# Side-chain replacements in a minibinder for a DUF126 protein

The target is a DUF126 domain-containing protein from an Acidimicrobiia bacterium.

Target sequence: MVRYGSTPIIPGEAQGSSLVLDQPLSWWGGVDPVTGTVIDRNHPRRGTCLTGRILILPHGRGSSGGSAVLAESMRLQTAPSALILREVDPILVVGVAAGMELYENTTCPLLVADSVYHRLSTNRPTRVYRDGTIEQS

Starting binder sequence: SKEKILEEIFKYFLENIYEFGLEVLKIFFKLLKRFASKGLLKRFYKILEKKDGEPFKFLKKFLKELIEEN

Computed backbone of the complex, before any changes:
């Protein structure tokens, strides 16, 4: 078990299997909120389901439309269980905030982990804590 | 730090307010009320006081009301 620190922008607890994306992902046009899958034809993870994963990615990509798609994914319960970003991404922050504001009992903790990002492994049991601790088995 | 990241987000949306609209900043301020210090919200209010125009007038009022809520 290994522990890492991060900056919790949207604090919370979550656990799931990790999924590391090596490239940015746009929720607008790149994620299907009904199925929770990556549908961007040019993304290496096309066809992968994000639902319930601890998703690790460098940042999102695109416009404020991505905020709406992420919020809809939260409503439909197809969103990742948490987001760990290399860099701050205002669109994803607002997407989660919108989902939490509009839909009761929804959350998606969002952490920024620039120094730790490269040390996180995919397909591993992973837990995040309110203080920004990331625990990976 | 967390406050520095939150300031970067604030400035990003403020600099692009005509592109994104003011609803994005309203949502962001509600997030800050839940998870950030009152001092940070007051600092952002002071930044808005220096801005002219209709979107900033509305945002100043909205943020002031959020700061004054329980």
């Amino acid at each position: 078990m290994v522990r890492y620190g991060s900056t919790p922008i949207i604090p919370g607890e979550a656990q799931g299997s990790s999924l590391v994306l090596d490239q940015p992902l746009s929720w607008w046009g790149g994620v299907d909120p009904v199925t929770g899958t990556v549908i961007d034809r040019n993304h290496p993870r096309r066809g992968t389901c994000l639902t319930g994963r601890i998703l690790i990615l460098p940042h999102g990509r695109g416009s404020s439309g991505g905020s709406a798609v992420l919020a809809e994914s939260m409503r439909l319960q197809t969103a990742p269980s948490a987001l760990i970003l290399r860099e701050v991404d205002p669109i994803l922050v607002v997407g989660v905030a919108a989902g939490m504001e509009l839909y009761e009992n929804t959350t998606c903790p969002l952490l920024v982990a620039d120094s730790v990002y490269h040390r996180l492994s995919t397909n591993r049991p992973t837990r995040v804590y309110r203080d920004g601790t990331i625990e990976q088995s | 730090s967390k406050e520095k990241i939150l300031e970067e987000i604030f400035k990003y949306f403020l600099e692009n307010i005509y592109e994104f609209g003011l609803e994005v900043l309203k949502i962001f301020f509600k997030l800050l009320k839940r998870f950030a210090s009152k001092g940070l919200l007051k600092r952002f209010y002071k930044i808005l006081e220096k801005k002219d125009g209709e979107p900033f007038k509305f945002l100043k009022k909205f943020l002031k009301e959020l700061i004054e809520e329980n």

All structures described here, and all gains, losses and neutral effects, are computed rather than measured.

## The surface around target P90 and I91

Design 1 combines F13->M, F28->L and R34->H. Binder F13 rests against target P90, I91 and V94, while F28 and R34 only graze target V94 and M100, respectively. This binder is predicted to bind far less avidly than the starting sequence, which remains the baseline. No reliable binding mode emerges. Losing the F13 ring from a nonpolar patch is a plausible cause, though the replacements are not separated.

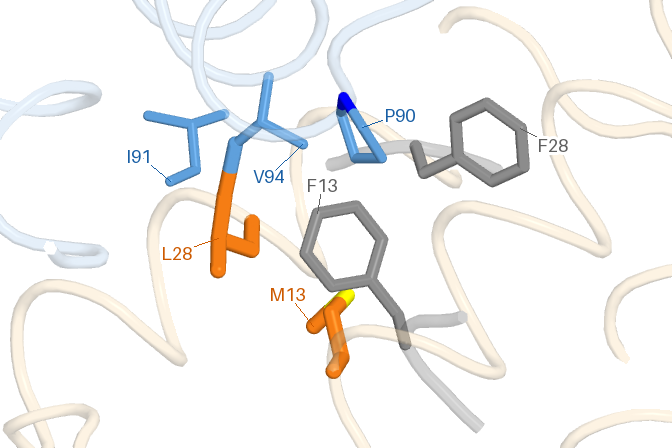
F13->M and F28->L near target P90, I91 and V94, with old side chains in gray, new ones in orange and target residues in blue. Each close-up shows one of several predicted models, with close polar atoms joined by dashes; the text follows the consensus of the predictions, so the two can differ.

Design 2 makes Y12->F and F35->Y, where binder Y12 contacts target P90 and F35 contacts target P11 and M100. With these replacements, the binder is predicted to bind more avidly, and it becomes the baseline. Both rings keep their partners, so the contacts do not explain the gain. Aromatic faces suit proline, and the two sites may simply differ in how well they accommodate a hydroxyl.

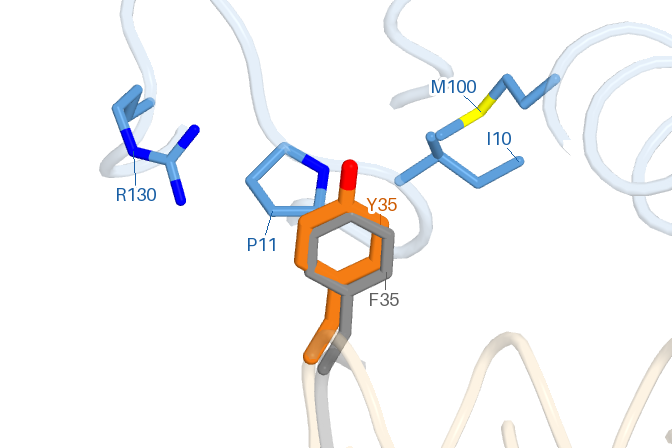
F35->Y beside target I10, P11, M100 and R130.

Design 3 introduces K2->T, F20->Y and R34->I. In the baseline, these binder residues meet target T7, target S64 and I91, and target M100, respectively. Contact with the target is expected to weaken sharply, and the design is set aside. The model cannot place it with confidence. A hydroxyl at position 20 might fit poorly near target I91, but either accompanying replacement could be responsible.

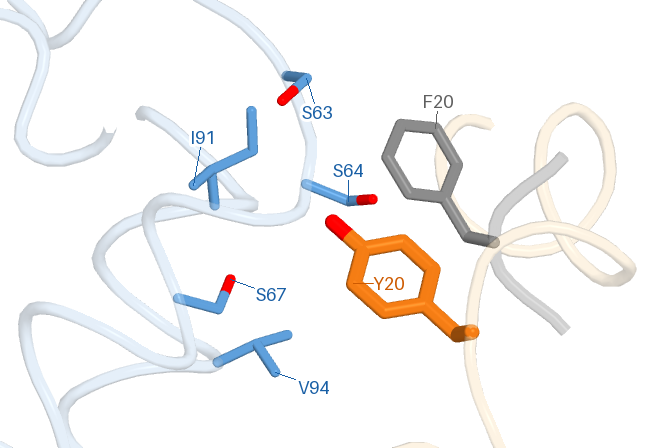
F20->Y among target S63, S64, S67, I91 and V94.

Design 4 carries only F20->A, removing the ring that lies against target S64 and I91. The replacement is predicted to impair binding severely and is not kept. No dependable complex is obtained. A methyl group presumably cannot cover the same surface, and the ring may also support the binder's own fold.

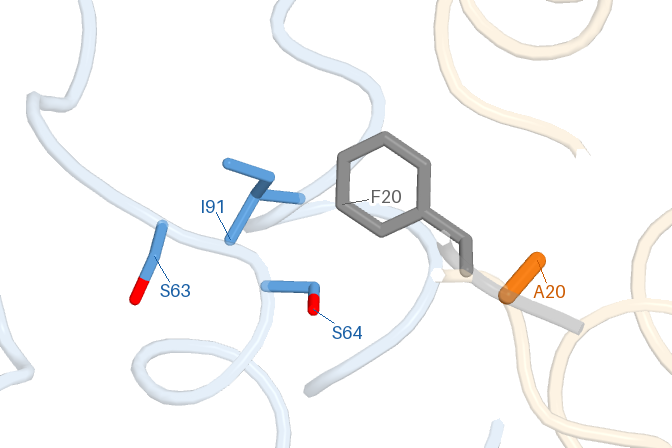
F20->A near target S63, S64 and I91.

Design 5 pairs I5->K with F13->I. Binder I5 sits against target T7, I9, V88 and V112, and F13 against target P90, I91 and V94. This binder is expected to bind much less avidly than the baseline, which stands. Its position on the target is uncertain. Putting a charge among nonpolar residues and removing a broad ring could each be costly.

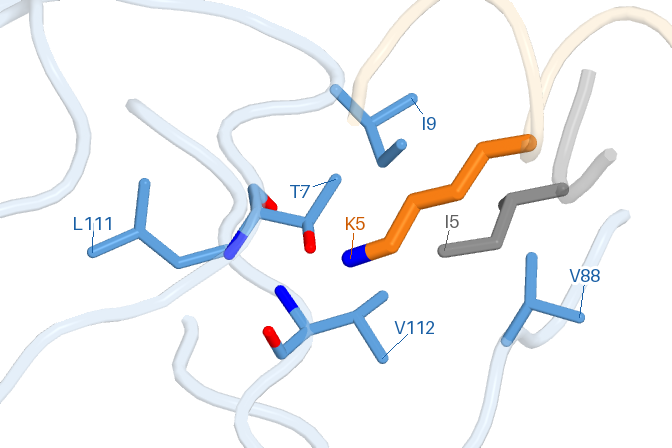
I5->K, with the variant laid onto the earlier design's pose, near target T7, I9, V88, L111 and V112.

Design 6 makes K2->R, E8->K and F12->M. Binder K2 touches target T7, E8 brushes target V88, and F12 lies on target P90. As modelled, the binder may well lose much of its avidity, so none of these is retained. No convincing binding mode is found. The lost ring over the proline or the charge reversal at position 8 might be to blame.

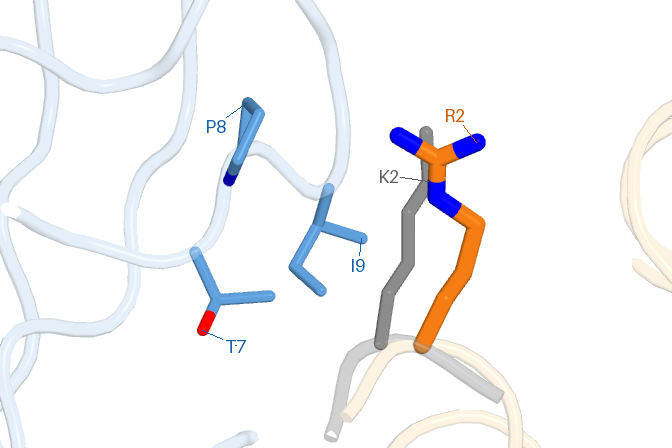
K2->R beside target T7, P8 and I9.

## Helix 2 and the target's strands

Design 7 applies I27->V and Y35->T. Binder I27 contacts target A97 and A98, and Y35 contacts target P11 and M100. Predicted binding persists essentially unchanged, and the baseline stays. V27 still reaches both alanines, while T35 keeps P11 but loses M100. This suggests that position 35 does not strictly need a ring.

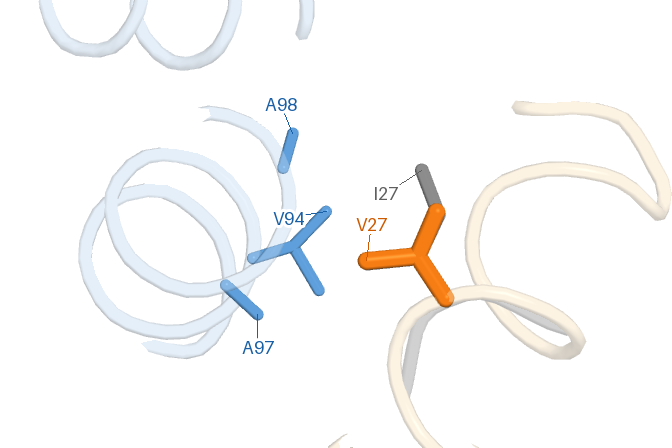
I27->V against target V94, A97 and A98.

Design 8 carries I5->Y alone, at the site formed by target T7, I9, V88 and V112. The replacement is predicted to improve binding and enters the baseline. Y5 has the same partners as the isoleucine. The gain may therefore come from fuller coverage of this largely nonpolar surface by the broader side chain.

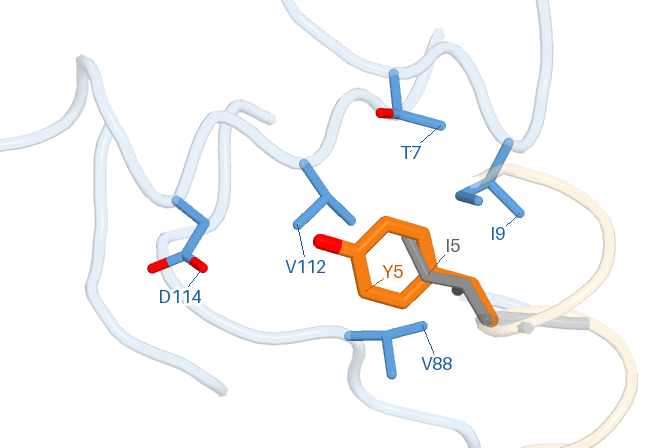
Y5 replacing I5 among target T7, I9, V88, V112 and D114.

Design 9 combines K2->F, R34->Q and Y35->M. Binder K2 meets target T7, R34 lightly touches target M100, and Y35 meets target P11 and M100. This binder is predicted to bind far less avidly than the baseline and is dropped. It has no reliable placement on the target. Since threonine is tolerated at position 35 in design 7, loss of that ring alone seems an insufficient explanation.

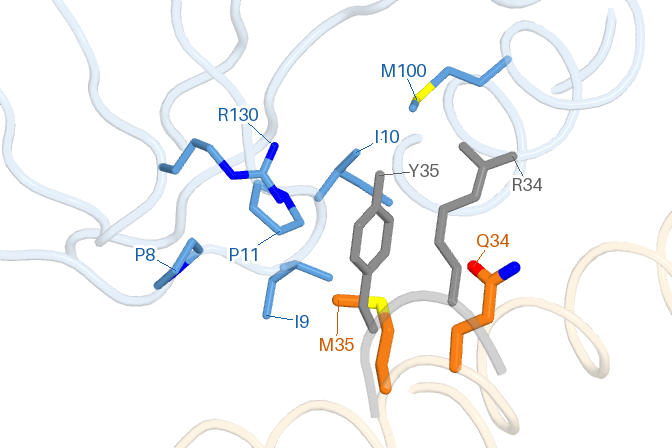
Y35->M and R34->Q near target P8, I9, I10, P11, M100 and R130.

Design 10 makes K2->A and V24->D, where binder K2 contacts target T7 and V24 contacts target V94. Computed binding becomes much weaker, and the baseline is unchanged. The complex cannot be modelled with confidence. Aspartate is the likelier cause, since burying a carboxylate against valine strips its water without supplying a partner, but K2->A may contribute.

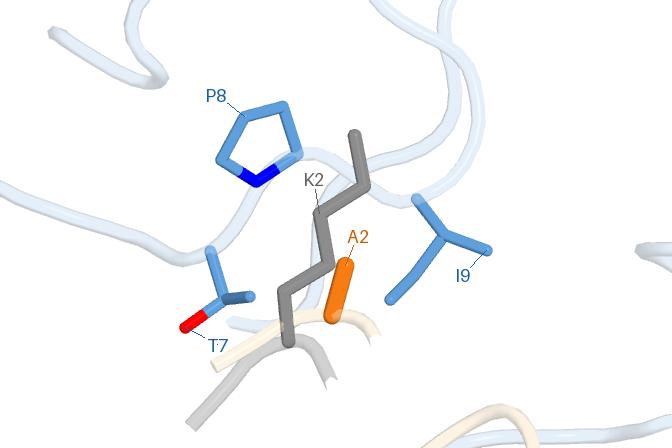
K2->A beside target T7, P8 and I9.

Design 11 introduces F20->W, R34->K and Y35->W. Binder F20 lies against target S64 and I91, R34 skims target M100, and Y35 covers target P11 and M100. Contact with the target is expected to weaken greatly, so the design is discarded. No trustworthy binding mode results. Either tryptophan may be too bulky, although every design so far that alters R34 also fares badly.

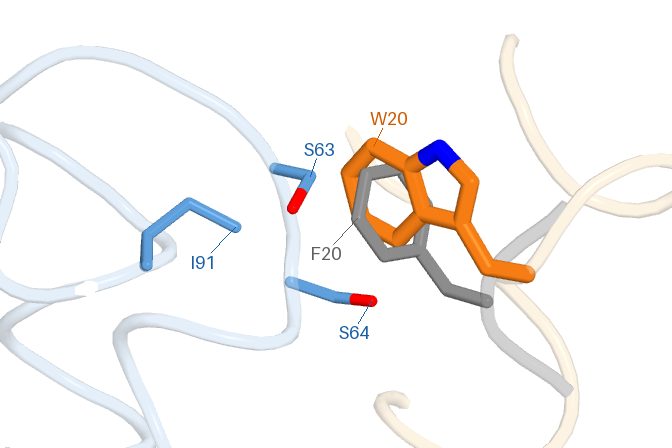
F20->W near target S63, S64 and I91.

## The edges at target E101 and I9

Design 12 pairs K30->R with E49->K. Binder K30 forms a salt bridge with target E101, whereas E49, in helix 3, makes no lasting contact with the target. The pair leaves predicted binding about where it was and is not adopted. R30 preserves the salt bridge, K49 remains off the interface, and binder I27 picks up target V94. Either positive side chain appears to satisfy the glutamate.

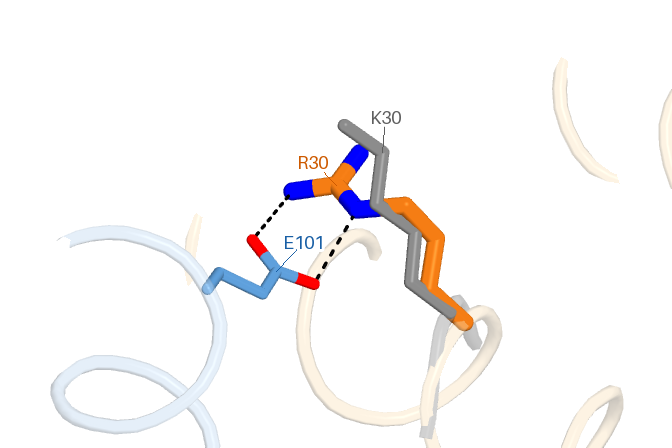
K30->R opposite target E101.

Design 13 combines L6->Y, K30->R and D52->E. Binder L6 only grazes target I9, K30 pairs with target E101, and D52 lies in a loop with no steady target contact. This binder is predicted to bind more avidly than the baseline, and all three replacements are carried forward. Y6 now lies against target I9 and hydrogen-bonds to its backbone, R30 keeps the salt bridge, and E52 gains no partner. Y6 is the most plausible source of the gain, as it adds both packing and a polar bond, but it is not tested alone.

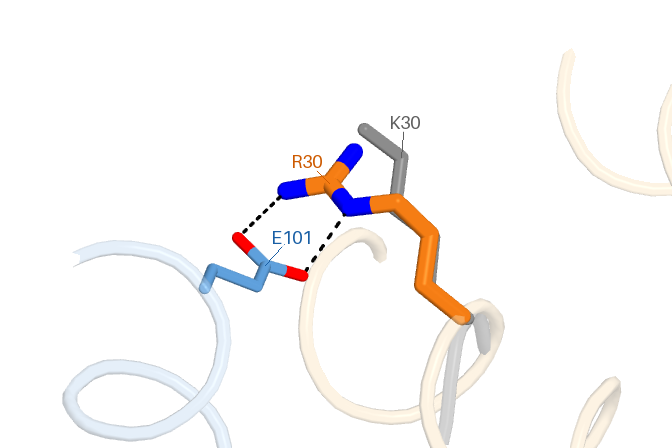
R30 replacing K30 next to target E101.

## The patch around target V94 and the binder's periphery

Design 14 carries only F13->V, replacing the ring that spans target P90, I91 and V94. With this replacement, the binder is expected to bind far less avidly, and the baseline is retained. V13 loses P90 and I91 and keeps only a faint contact with V94. Nonpolar character alone appears insufficient without the reach and breadth of phenylalanine, consistent with designs 1 and 5.

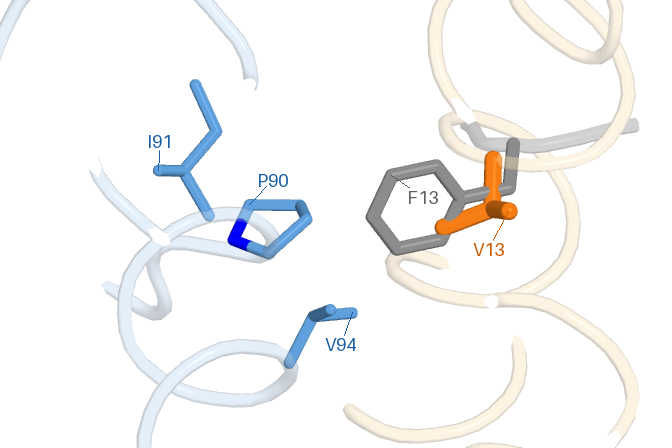
F13->V facing target P90, I91 and V94.

Design 15 makes F13->T, F20->Q and Y35->F. In the baseline, F13 contacts target P90, I91 and V94, F20 contacts target S64 and I91, and Y35 contacts target P11. Modelled binding weakens, and the design is not kept. T13 has no steady partner, Q20 retains only S64, and F35 touches both P11 and M100. Uncovering target I91 and its neighbours probably accounts for the decline. The contacts do not show why it is milder than with F13->V alone.

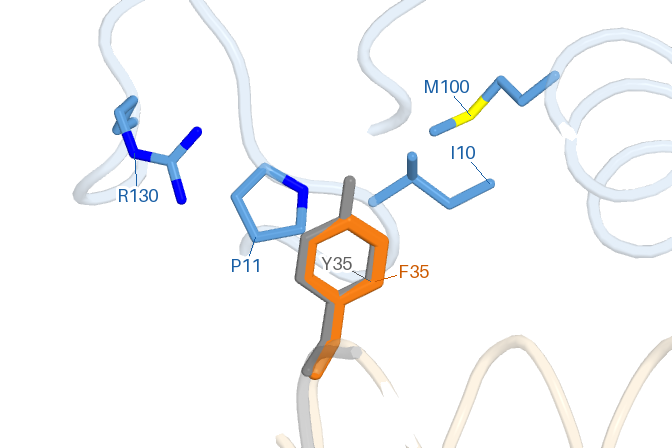
Y35->F beside target I10, P11, M100 and R130.

Design 16 applies I27->F, where the isoleucine meets target V94, A97 and A98. The replacement has little effect on predicted binding, so the baseline stays. F27 keeps A98 and trades V94 and A97 for target E101 and L102, while binder R34 settles against target M100. The gains and losses seem to offset one another.

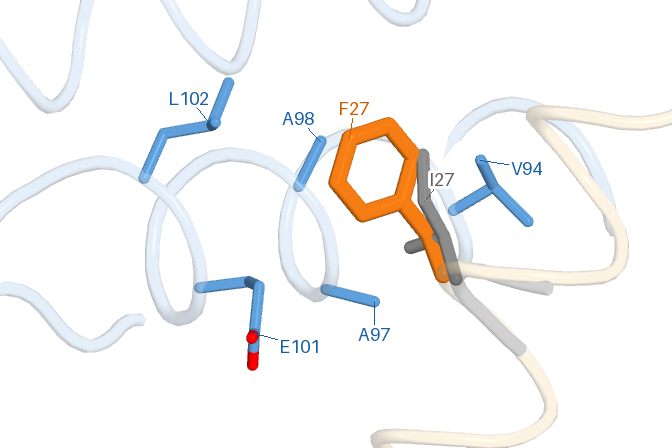
I27->F among target V94, A97, A98, E101 and L102.

Design 17 carries I27->V alone, again facing target V94, A97 and A98. This binder is expected to bind about as avidly as the baseline, which is kept. V27 preserves all of these contacts. Together with designs 7 and 16, this suggests a site that accepts nonpolar side chains of varied size.

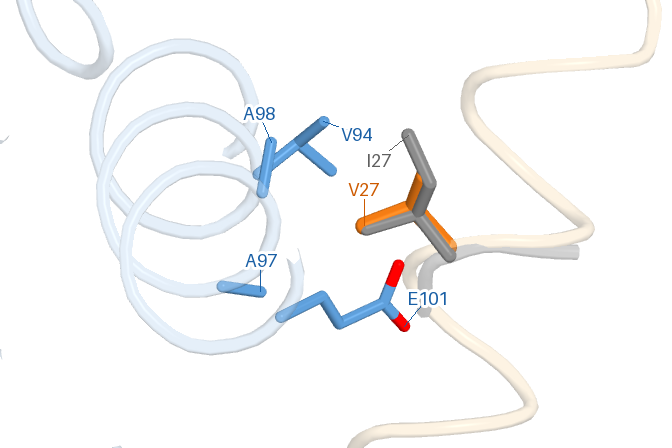
I27->V near target V94, A97, A98 and E101.

Design 18 makes E54->P in binder helix 4, at a residue with no lasting target contact. The binder is predicted to bind much as before, and the baseline is unchanged. P54 also stays clear of the target. Proline often disrupts helices, but this position is at the start of one, where it is usually tolerated.

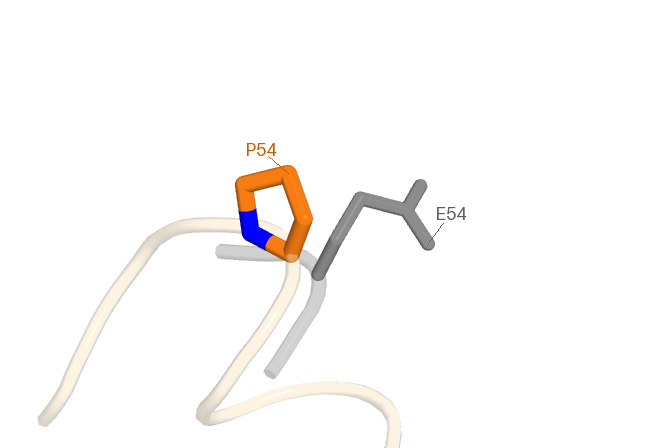
E54->P, with no target residue close enough to be drawn.

## The assembled interface

The best binder overall is design 13, which differs from the start by I5->Y, L6->Y, Y12->F, K30->R, F35->Y and D52->E. It is predicted to bind far better than the starting sequence, with a confidently modelled interface.

Final binder sequence: SKEKYYEEIFKFFLENIYEFGLEVLKIFFRLLKRYASKGLLKRFYKILEKKEGEPFKFLKKFLKELIEEN

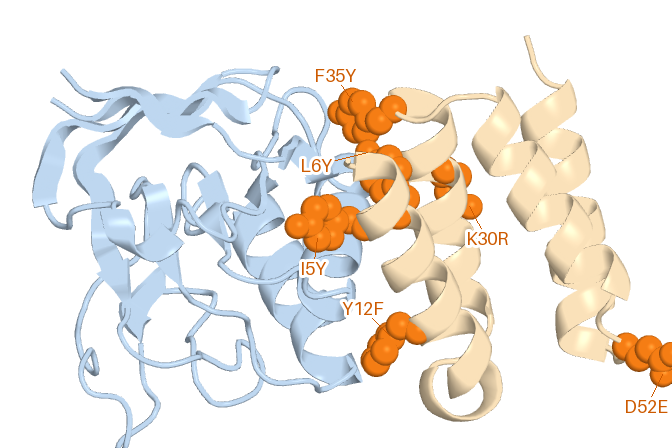
The whole final complex, with the target in pale blue, the binder in pale orange and side chains that differ from the start as orange spheres.

## What the target asks of a binder

The predictions favor broad nonpolar coverage by helices 1 and 2. Phenylalanine is preferred at binder position 13, over target P90, I91 and V94, and at position 20, over target S64 and I91. Tyrosine improves on isoleucine at position 5, against target T7, I9, V88 and V112. Tyrosine at position 6, which bonds to the backbone of target I9, and the pairing of F12 with Y35 are also favored, though each is supported only in combination.

Binder I9, V24 and L31 complete the nonpolar face, against target V88, P90 and V93, target V94, and target I10 and A97, respectively. Position 27 accepts valine, isoleucine or phenylalanine, and position 30 accepts lysine or arginine opposite target E101.

The predictions most clearly disfavor shrinking F13 or F20. Charges at positions 5 and 24, and larger rings at position 20, are also best avoided on this evidence, although none is tested alone. Every design that replaces K2 or R34 fares badly, always alongside other replacements, so keeping both is the cautious choice.